The binder covers a surface of an Aspergillus short-chain dehydrogenase/reductase (SDR) formed by a β-strand, the helices flanking it and the N-terminal segment. The sequence shown may be only one domain of the enzyme.

Target: MACKVTGTAFITGAASGIGKATALKFAEQGITSLALVDVNLAQLEGTRDELRNTFPHIETEIMQVDVTNEASVNEAIKKTVTRFGRIDIAVNSAGISGIPTKTHELSLQEWQKVIDINQTGLWLCQRGVIQQMLTQEWVS

Starting 76-residue minibinder: MKFEVQIKAELEDDKPEEVVEIPIAVTFDDDEDEVYVGVVIARPGGEVVDLEFVVDKDGNVTILDAVIYKKDDLKN

Structure prediction before any mutation:
């Protein structure tokens, strides 16, 4: 027997792509609160507006955040908890750009950029949310 | 190219038939070869599921990490 997604979701990359599609799908499945994070505030407002138009009872909080900045990630998590009380599910994603070339053809700087954008941001968000969830009180 | 990765997460260890289904819609920009996805789920008992995976343009899913954290694990 399958239960639907409920509660509060924290979604990074929510202005487009995977994050936006996931936010809309979670709203369809019964999420009640969405914390939406992206660097592109204008597009993030678009996601919020679409959610409000389609699912008028869902509460949303949008936050402009560069996920490679640890302090900004931690602040976004705190704001989410302040607004919604808890985080029940998080989805964090990062695309890898098409340097599918042989490793020996990458400069060190190109490799470090790929690592920074795709690994550090995802890791900071995963770590921050895990730490928050492990400290949350559970009420039945 | 669009793929949907369906995650089925048990709500409680003693109730394996009670699962939450979490649909992740995966899309790729023109110059992206892979997408890294991290999912964190808070279970009712206070456990935390950490799932990390990669999806490529062929739809192959590679699990990078799948761990369940418990409050008691932090004491170790």
């Amino acid at each position: 027997m399958a239960c639907k997604v409920t509660g509060t979701a924290f979604i990074t990359g929510a202005a487009s792509g995977i994050g936006k599609a996931t936010a809309l799908k979670f709203a369809e499945q019964g999420i009640t609160s969405l914390a939406l994070v992206d660097v592109n505030l204008a597009q993030l407002e678009g996601t919020r507006d679409e959610l409000r138009n389609t699912f008028p009872h869902i509460e949303t909080e949008i936050m402009q955040v560069d996920v490679t900045n640890e302090a900004s990630v931690n602040e976004a998590i705190k704001k989410t908890v302040t607004r919604f009380g808890r985080i029940d599910i998080a989805v964090n994603s990062a695309g890898i750009s098409g340097i599918p070339t042989k490793t020996h053809e990458l400069s060190l700087q190109e490799w470090q950029k790929v690592i920074d954008i795709n690994q550090t941001g995802l890791w900071l968000c995963q770590r921050g949310v895990i730490q928050q969830m492990l400290t949350q009180e559970w009420v039945s | 190219m669009k793929f949907e990765v369906q995650i089925k997460a048990e709500l409680e260890d003693d109730k394996p038939e009670e699962v939450v289904e979490i649909p992740i819609a995966v899309t790729f920009d023109d110059d992206e070869d892979e997408v890294y996805v991290g999912v964190v789920i808070a279970r009712p008992g206070g456990e935390v599921v950490d799932l990390e995976f990669v999806v490529d343009k062929d739809g192959n899913v590679t699990i990078l990490d799948a761990v369940i954290y418990k409050k008691d694990d932090l004491k170790n």

All structures and binding effects described here are computed, and none has been measured. Each mutant is built on and compared with the incumbent, the best design so far.

## Mutant 1: V40A

Binder Val40, in strand 3, forms a backbone hydrogen bond with target Ala90 and rests against Gln126, Val129, Ile130 and Met133. Shortening it to alanine leaves predicted binding about the same, and the starting design stays. Ala40 keeps the hydrogen bond but packs only on Met133. A new bond from the binder's Val39 backbone to target Gln126 may compensate.

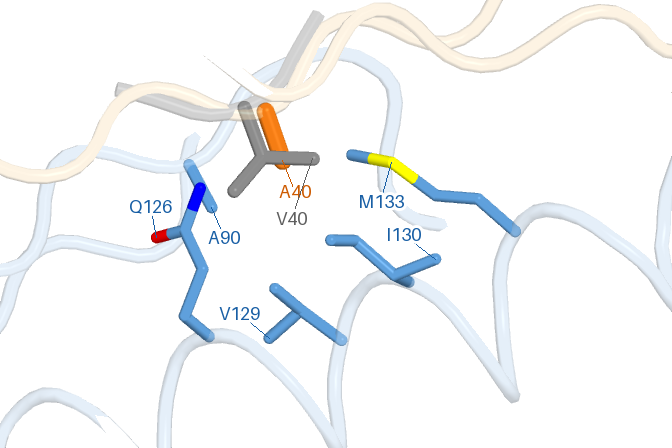
V40A near target Ala90, Gln126, Val129, Ile130 and Met133, with the old side chain gray, the new one orange and target residues blue. These views use one predicted model apiece and draw its polar contacts as dashes; only those that persist from model to model count as bonds in the text.

## Mutant 2: K70V

Lys70, in binder strand 5, only grazes target Leu134. The valine mutant ranks level with the incumbent and is set aside. Its contact is equally faint, suggesting that a hydrophobic group has little to bury here.

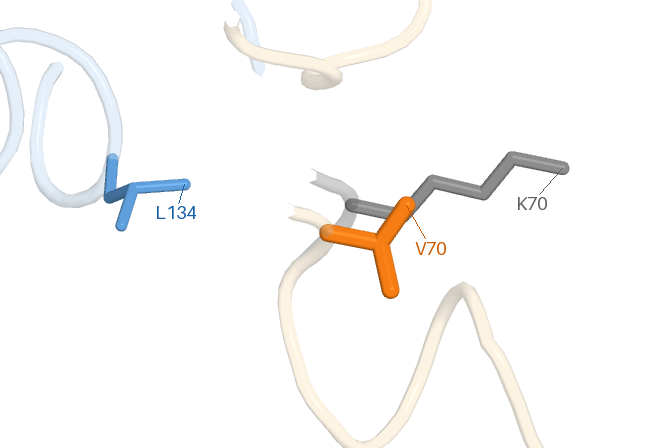
K70V beside target Leu134.

## Mutant 3: E21V

In binder strand 2, Glu21 lies against target Ala2 and pairs with the Cys3 backbone. Valine is computed to be neutral and is not kept. The Ala2 contact goes, but the backbone bond, which needs no particular side chain, survives.

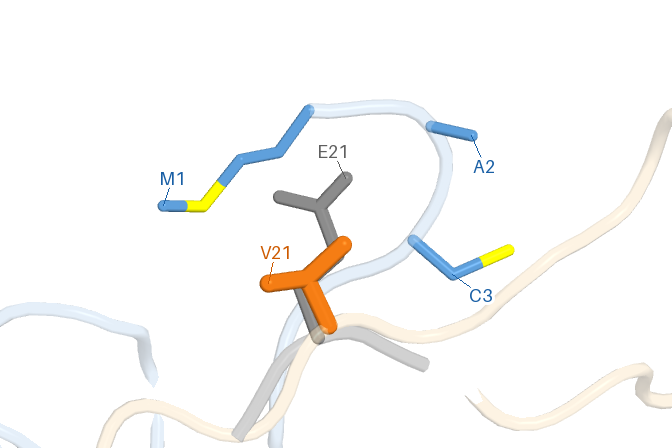
E21V with target Met1, Ala2 and Cys3.

## Mutant 4: K70Q

Glutamine replaces binder Lys70, with its marginal contact to target Leu134. No appreciable change in affinity is expected, so the incumbent stands. Gln70 also just brushes Leu134, and the charge here appears unimportant.

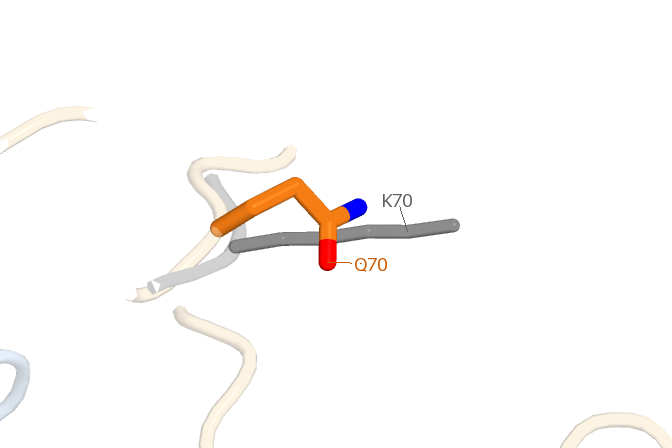
K70Q, with no target residue near enough to draw.

## Mutant 5: T27D, Y36H, V37A, K71R

Binder Tyr36, in strand 3, pairs with the backbone of target Ala94 and contacts Ile96 and Gln119. The other residues touch the target only lightly: Thr27 (strand 2) at Gly17 and Ile18, Val37 (strand 3) around Ser93, and loop residue Lys71 at Leu134 and Glu137.

The combination is predicted to boost binding and becomes the incumbent. Asp27 now packs on target Gly17, His36 on Leu122 and Ala37 on Ser93, while Arg71 lies against Leu134 and hydrogen-bonds to the Gln136 backbone. Smaller side chains may let strand 3 sit closer, and arginine offers reach and hydrogen-bond donors, but no single mutation can be credited.

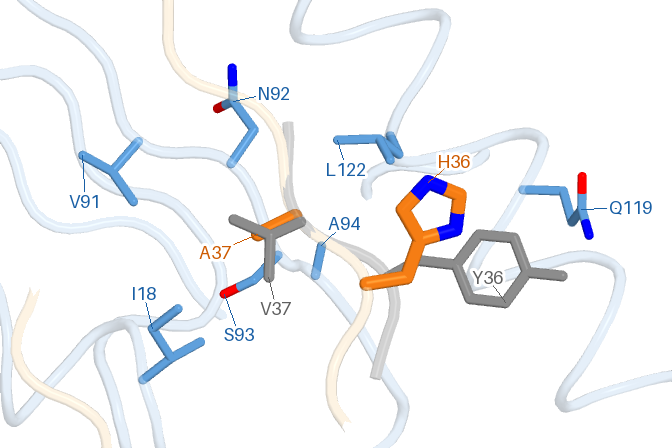
Y36H and V37A among target Ile18, Val91 to Ala94, Gln119 and Leu122.

## Mutant 6: K75L

Lys75, in the binder's tail, has no persistent target contact. With leucine the ranking holds steady, and the mutation is dropped. Leu75 merely skims target Thr135, probably too loosely to matter.

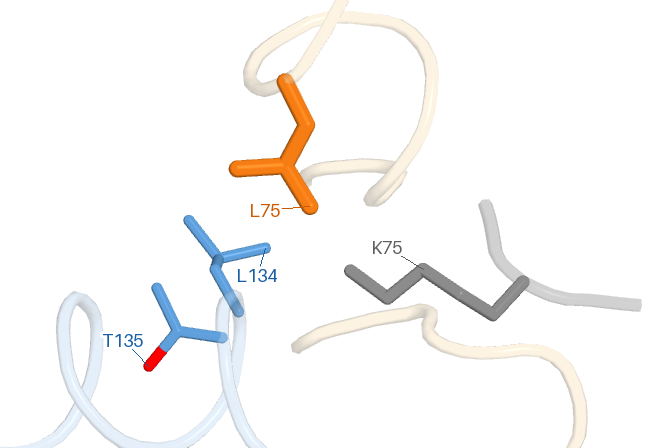
K75L near target Leu134 and Thr135, with the old binder laid onto the new pose.

## Mutant 7: V19D

In the incumbent, Val19 of binder strand 2 scarcely reaches target Met1. Aspartate has essentially no predicted effect and is not adopted. It stays at the fringe of Met1, where a charge can presumably remain solvated.

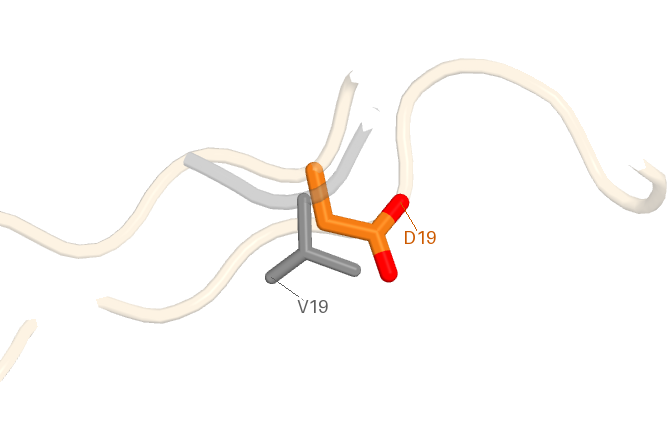
V19D, with no target residue within drawing range.

## Mutant 8: A42S

Ala42, in binder strand 3, pairs with the target Asp88 backbone and nestles against Asp88 and Met133. Serine ranks about equally, so alanine remains. Ser42 retains those contacts and adds a hydrogen bond to target Glu137. The gain may be offset as binder Arg71 loses its packing on target Leu134.

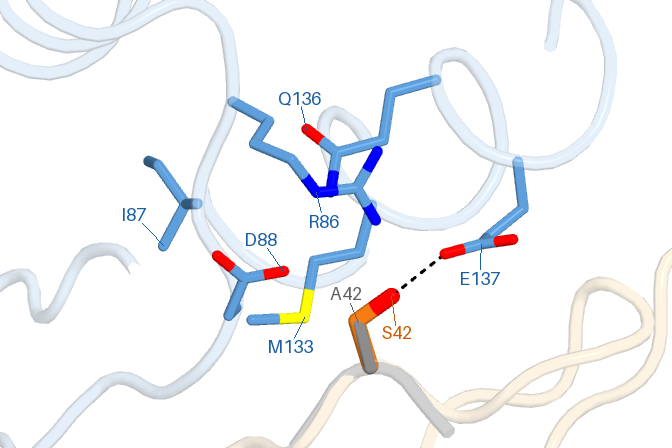
A42S with target Asp88, Met133, Glu137 and their neighbors.

## Mutant 9: E21Q

Binder Glu21 now packs on target Met1 and forms backbone bonds with Met1 and Cys3. Glutamine is expected to leave affinity much as it is and is not retained. Gln21 only brushes the target's N-terminal residues, which suggests that this stretch can loosen at little cost.

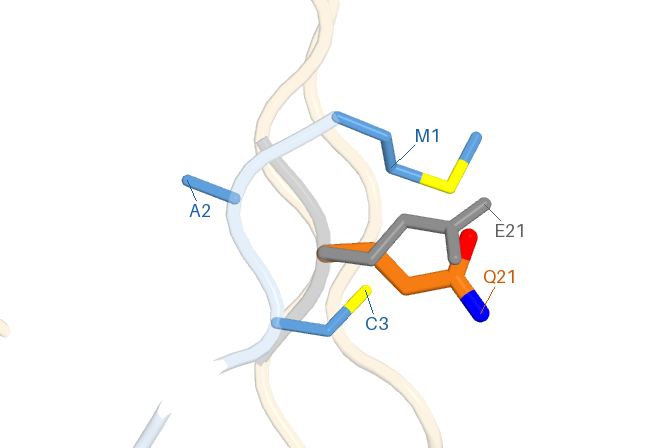
E21Q alongside target Met1, Ala2 and Cys3.

## Mutant 10: V19K, P23A, V35A, F53R

Binder Pro23 (strand 2) packs on target Val5 and Gln29, and Val35 (strand 3) on Ile18. Val19 and Phe53 (strand 4) make glancing contact with target Met1 and Ile18, respectively.

This set is predicted to diminish binding sharply and is rejected. No reliable pose emerges, so new contacts cannot be read. Trimming nonpolar side chains and replacing an aromatic ring with a charge could weaken the interface or the binder's fold.

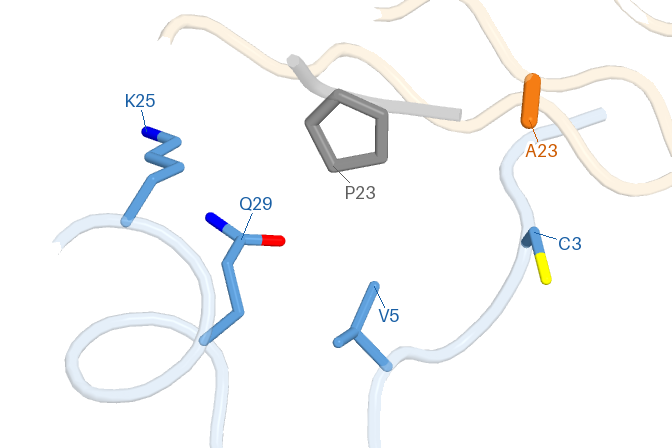
P23A with target Cys3, Val5, Lys25 and Gln29, the mutant laid onto the earlier design's pose.

## Mutant 11: I24M

Ile24, in binder strand 2, contacts target Ile18. Methionine is expected to enhance affinity, and this mutant takes over as the incumbent. Met24 keeps the Ile18 contact and extends to target Thr22 and Val91, while binder Ile22 regains packing on target Phe26. The longer, flexible side chain probably fills the space between helix and strand better than branched isoleucine.

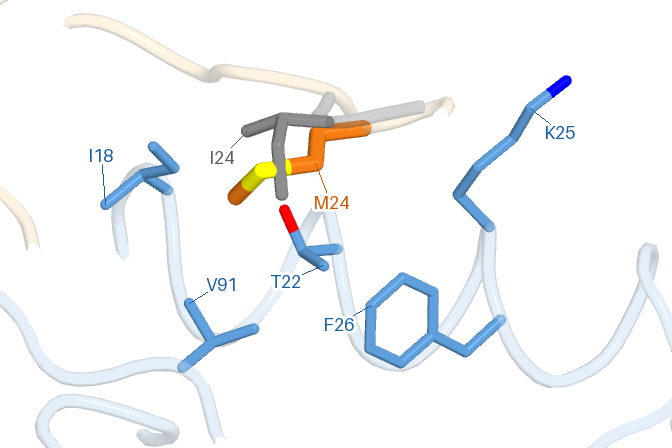
I24M among target Ile18, Thr22, Lys25, Phe26 and Val91.

## Mutant 12: V19D

Aspartate is tried again on the new incumbent, where binder Val19 has a backbone bond to target Met1. The mutation is computed to be neutral and is left behind. Asp19 has no lasting target contact, so that bond appears dispensable.

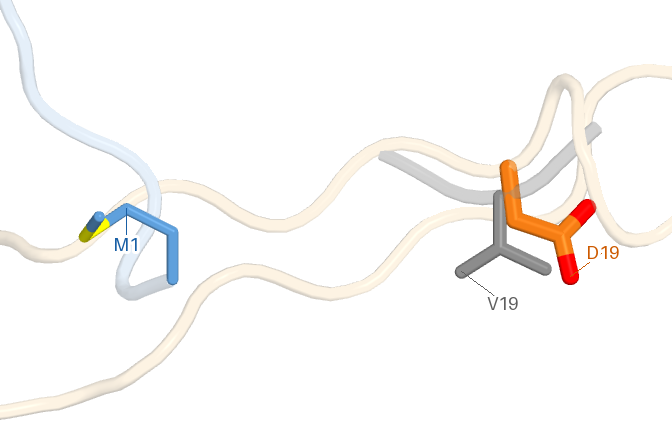
V19D beside target Met1.

## Mutant 13: M24I, A25N, A37V, D50S

Binder Met24 contacts target Ile18, Thr22 and Val91, and Ala37 contacts Ser93. Binder Ala25 sits on target Ala21, with a backbone hydrogen bond to Thr22, while Asp50 (strand 4) hydrogen-bonds to Gln126 and packs on Ile130.

The mutant ranks far lower and is discarded. Ser50 preserves the aspartate's contacts, and Ile24 trades target Thr22 for Phe26, but Asn25 and Val37 touch the target only weakly. Larger groups may fit poorly where alanine lay close, although the individual effects cannot be separated.

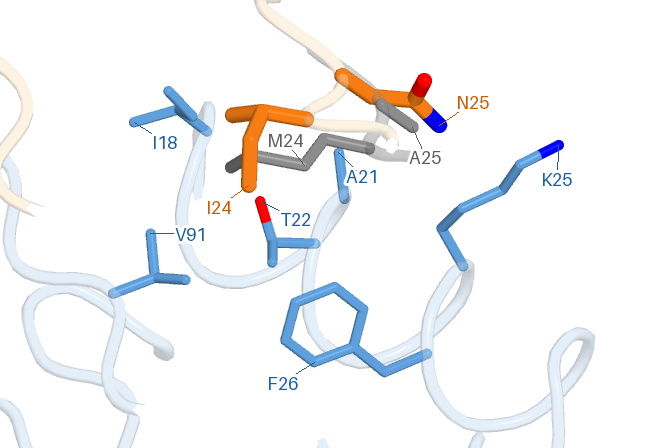
M24I and A25N near target Ile18, Ala21, Thr22, Lys25, Phe26 and Val91.

## Mutant 14: E21L, A25V, A37R, A42P

Binder Glu21 pairs with the backbone of target Met1 and Cys3, and Ala42 with that of Asp88. The binder's Ala25 and Ala37 rest on target Ala21 and Ser93.

Together the mutations are computed to be strongly unfavorable, and the incumbent stays. Val25 still meets target Ala21, and Arg37 packs on Ile18 and Ser93, but Leu21 loses its backbone bonds. Pro42 contacts target Met133 and Trp138 without bonding to Asp88. Proline lacks the amide hydrogen used in strand pairing, making it one plausible contributor.

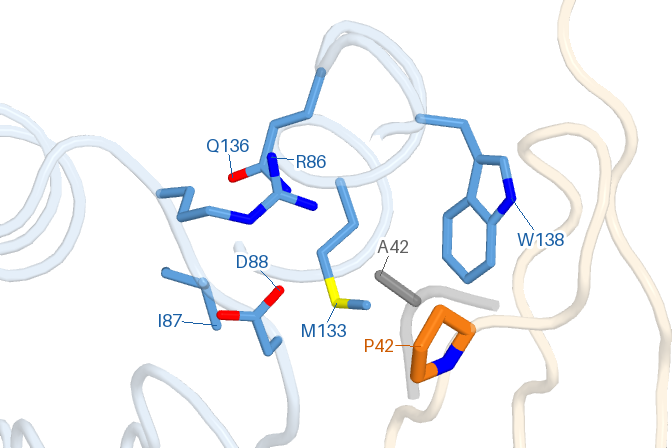
A42P with target Asp88, Met133, Trp138 and nearby residues.

## Mutant 15: L51H

Leu51, in binder strand 4, hydrogen-bonds to target Gln126 through its backbone. Histidine is expected to reduce affinity greatly and is rejected. That bond disappears, as do distant backbone bonds from binder Val19 and Glu21 to target Met1 and Cys3. Local contacts hardly explain so large a loss. Leucine may support the binder's own core, which a polar ring would unsettle.

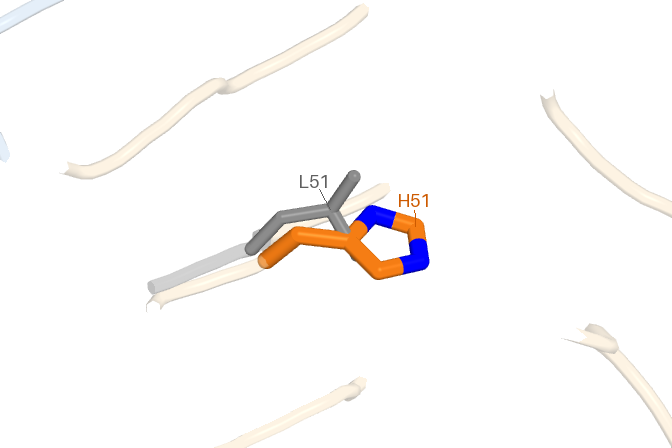
L51H, with no target residue close enough to show.

## Mutant 16: I22V, G38I, E52D, F53W

Binder Ile22 (strand 2) packs on target Phe26, and Gly38 (strand 3) pairs with the Asn92 backbone. In binder strand 4, Glu52 and Phe53 graze target Leu122 and Ile18, respectively.

The mutant ranks lower and is not carried forward. Val22 and Trp53 make much the same contacts as before, and Asp52 makes no stable one. Ile38 keeps the backbone bond and adds packing on target Leu122 and Gln126, yet binder Val40 and Leu51 lose their hold on Gln126. The added bulk may displace these neighbors, though its effect is not isolated.

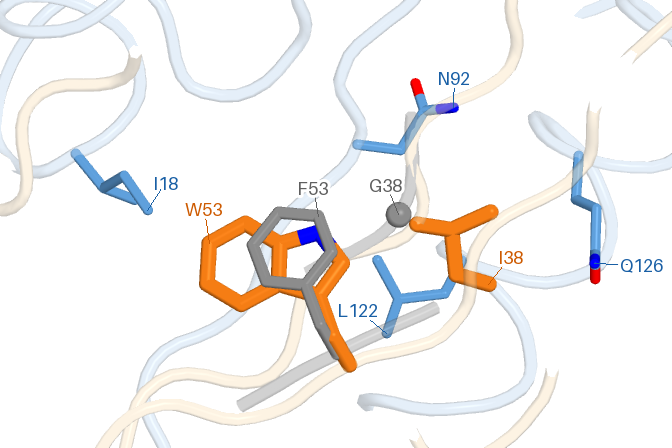
G38I and F53W near target Ile18, Asn92, Leu122 and Gln126.

## Mutant 17: A25Y, D27Q, A37D, A42P

Binder Ala25, Asp27 and Ala37 lie against target Ala21, Gly17 and Ser93, respectively, and Ala42 pairs with Asp88. Predicted binding is severely diminished, so the incumbent is kept. The complex cannot be modelled with confidence. Crowding by tyrosine, burial of aspartate and interrupted strand pairing by proline are all possible causes.

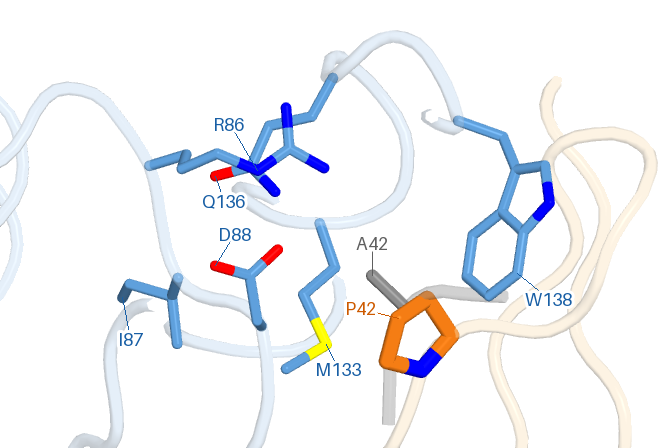
A42P near target Arg86, Ile87, Asp88, Met133, Gln136 and Trp138.

## Mutant 18: K70D

Binder Lys70 has no consistent target contact in the incumbent. Reversing its charge leaves the ranking essentially unchanged, and lysine stays. Asp70 just brushes target Leu134, as valine and glutamine did, consistent with a peripheral position.

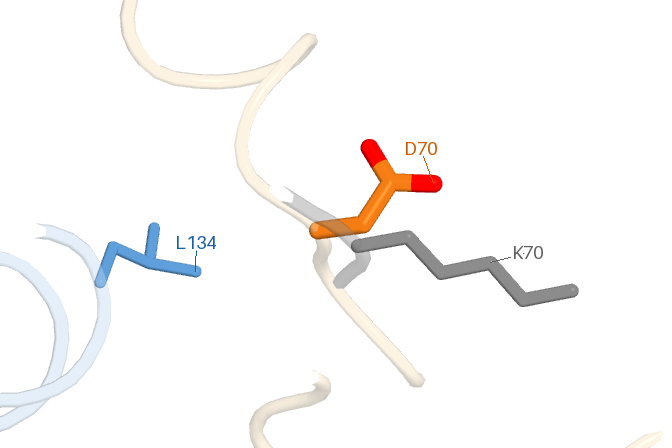
K70D next to target Leu134.

## What the target favors

The best design is mutant 11, which carries I24M, T27D, Y36H, V37A and K71R. It ranks far higher than the start, and its interface is predicted with confidence.

Final sequence: MKFEVQIKAELEDDKPEEVVEIPMAVDFDDDEDEVHAGVVIARPGGEVVDLEFVVDKDGNVTILDAVIYKRDDLKN

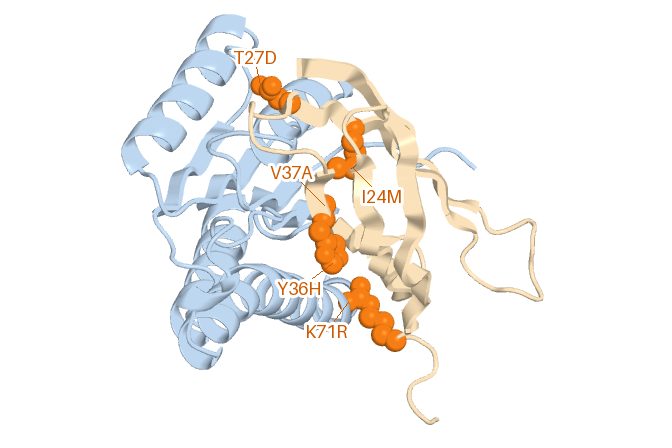
The final complex, with the target pale blue, the binder pale orange and side chains that differ from the start as orange spheres.

The predictions favor a binder that extends the target's sheet, with binder positions 36, 38, 40 and 42 pairing with target Ala94, Asn92, Ala90 and Asp88. On one flank, methionine is preferred over isoleucine at binder position 24, reaching target Ile18, Thr22 and Val91. On the other, binder Val40, Val48 and Tyr69 provide nonpolar cover for the helix around target Ile130, although position 40 tolerates alanine. Binder Asp50 and the Leu51 backbone hydrogen-bond to target Gln126, and Arg71 engages Leu134.

Small residues appear to suit binder positions 25, 37, 38 and 42, but the evidence against larger ones, and against proline at 42, comes only from combined mutations. Those substitutions are best avoided, as is histidine in place of Leu51, which is computed to be strongly unfavorable on its own. Binder positions 19, 21, 70 and 75 accept the single substitutions tried, with no predicted gain.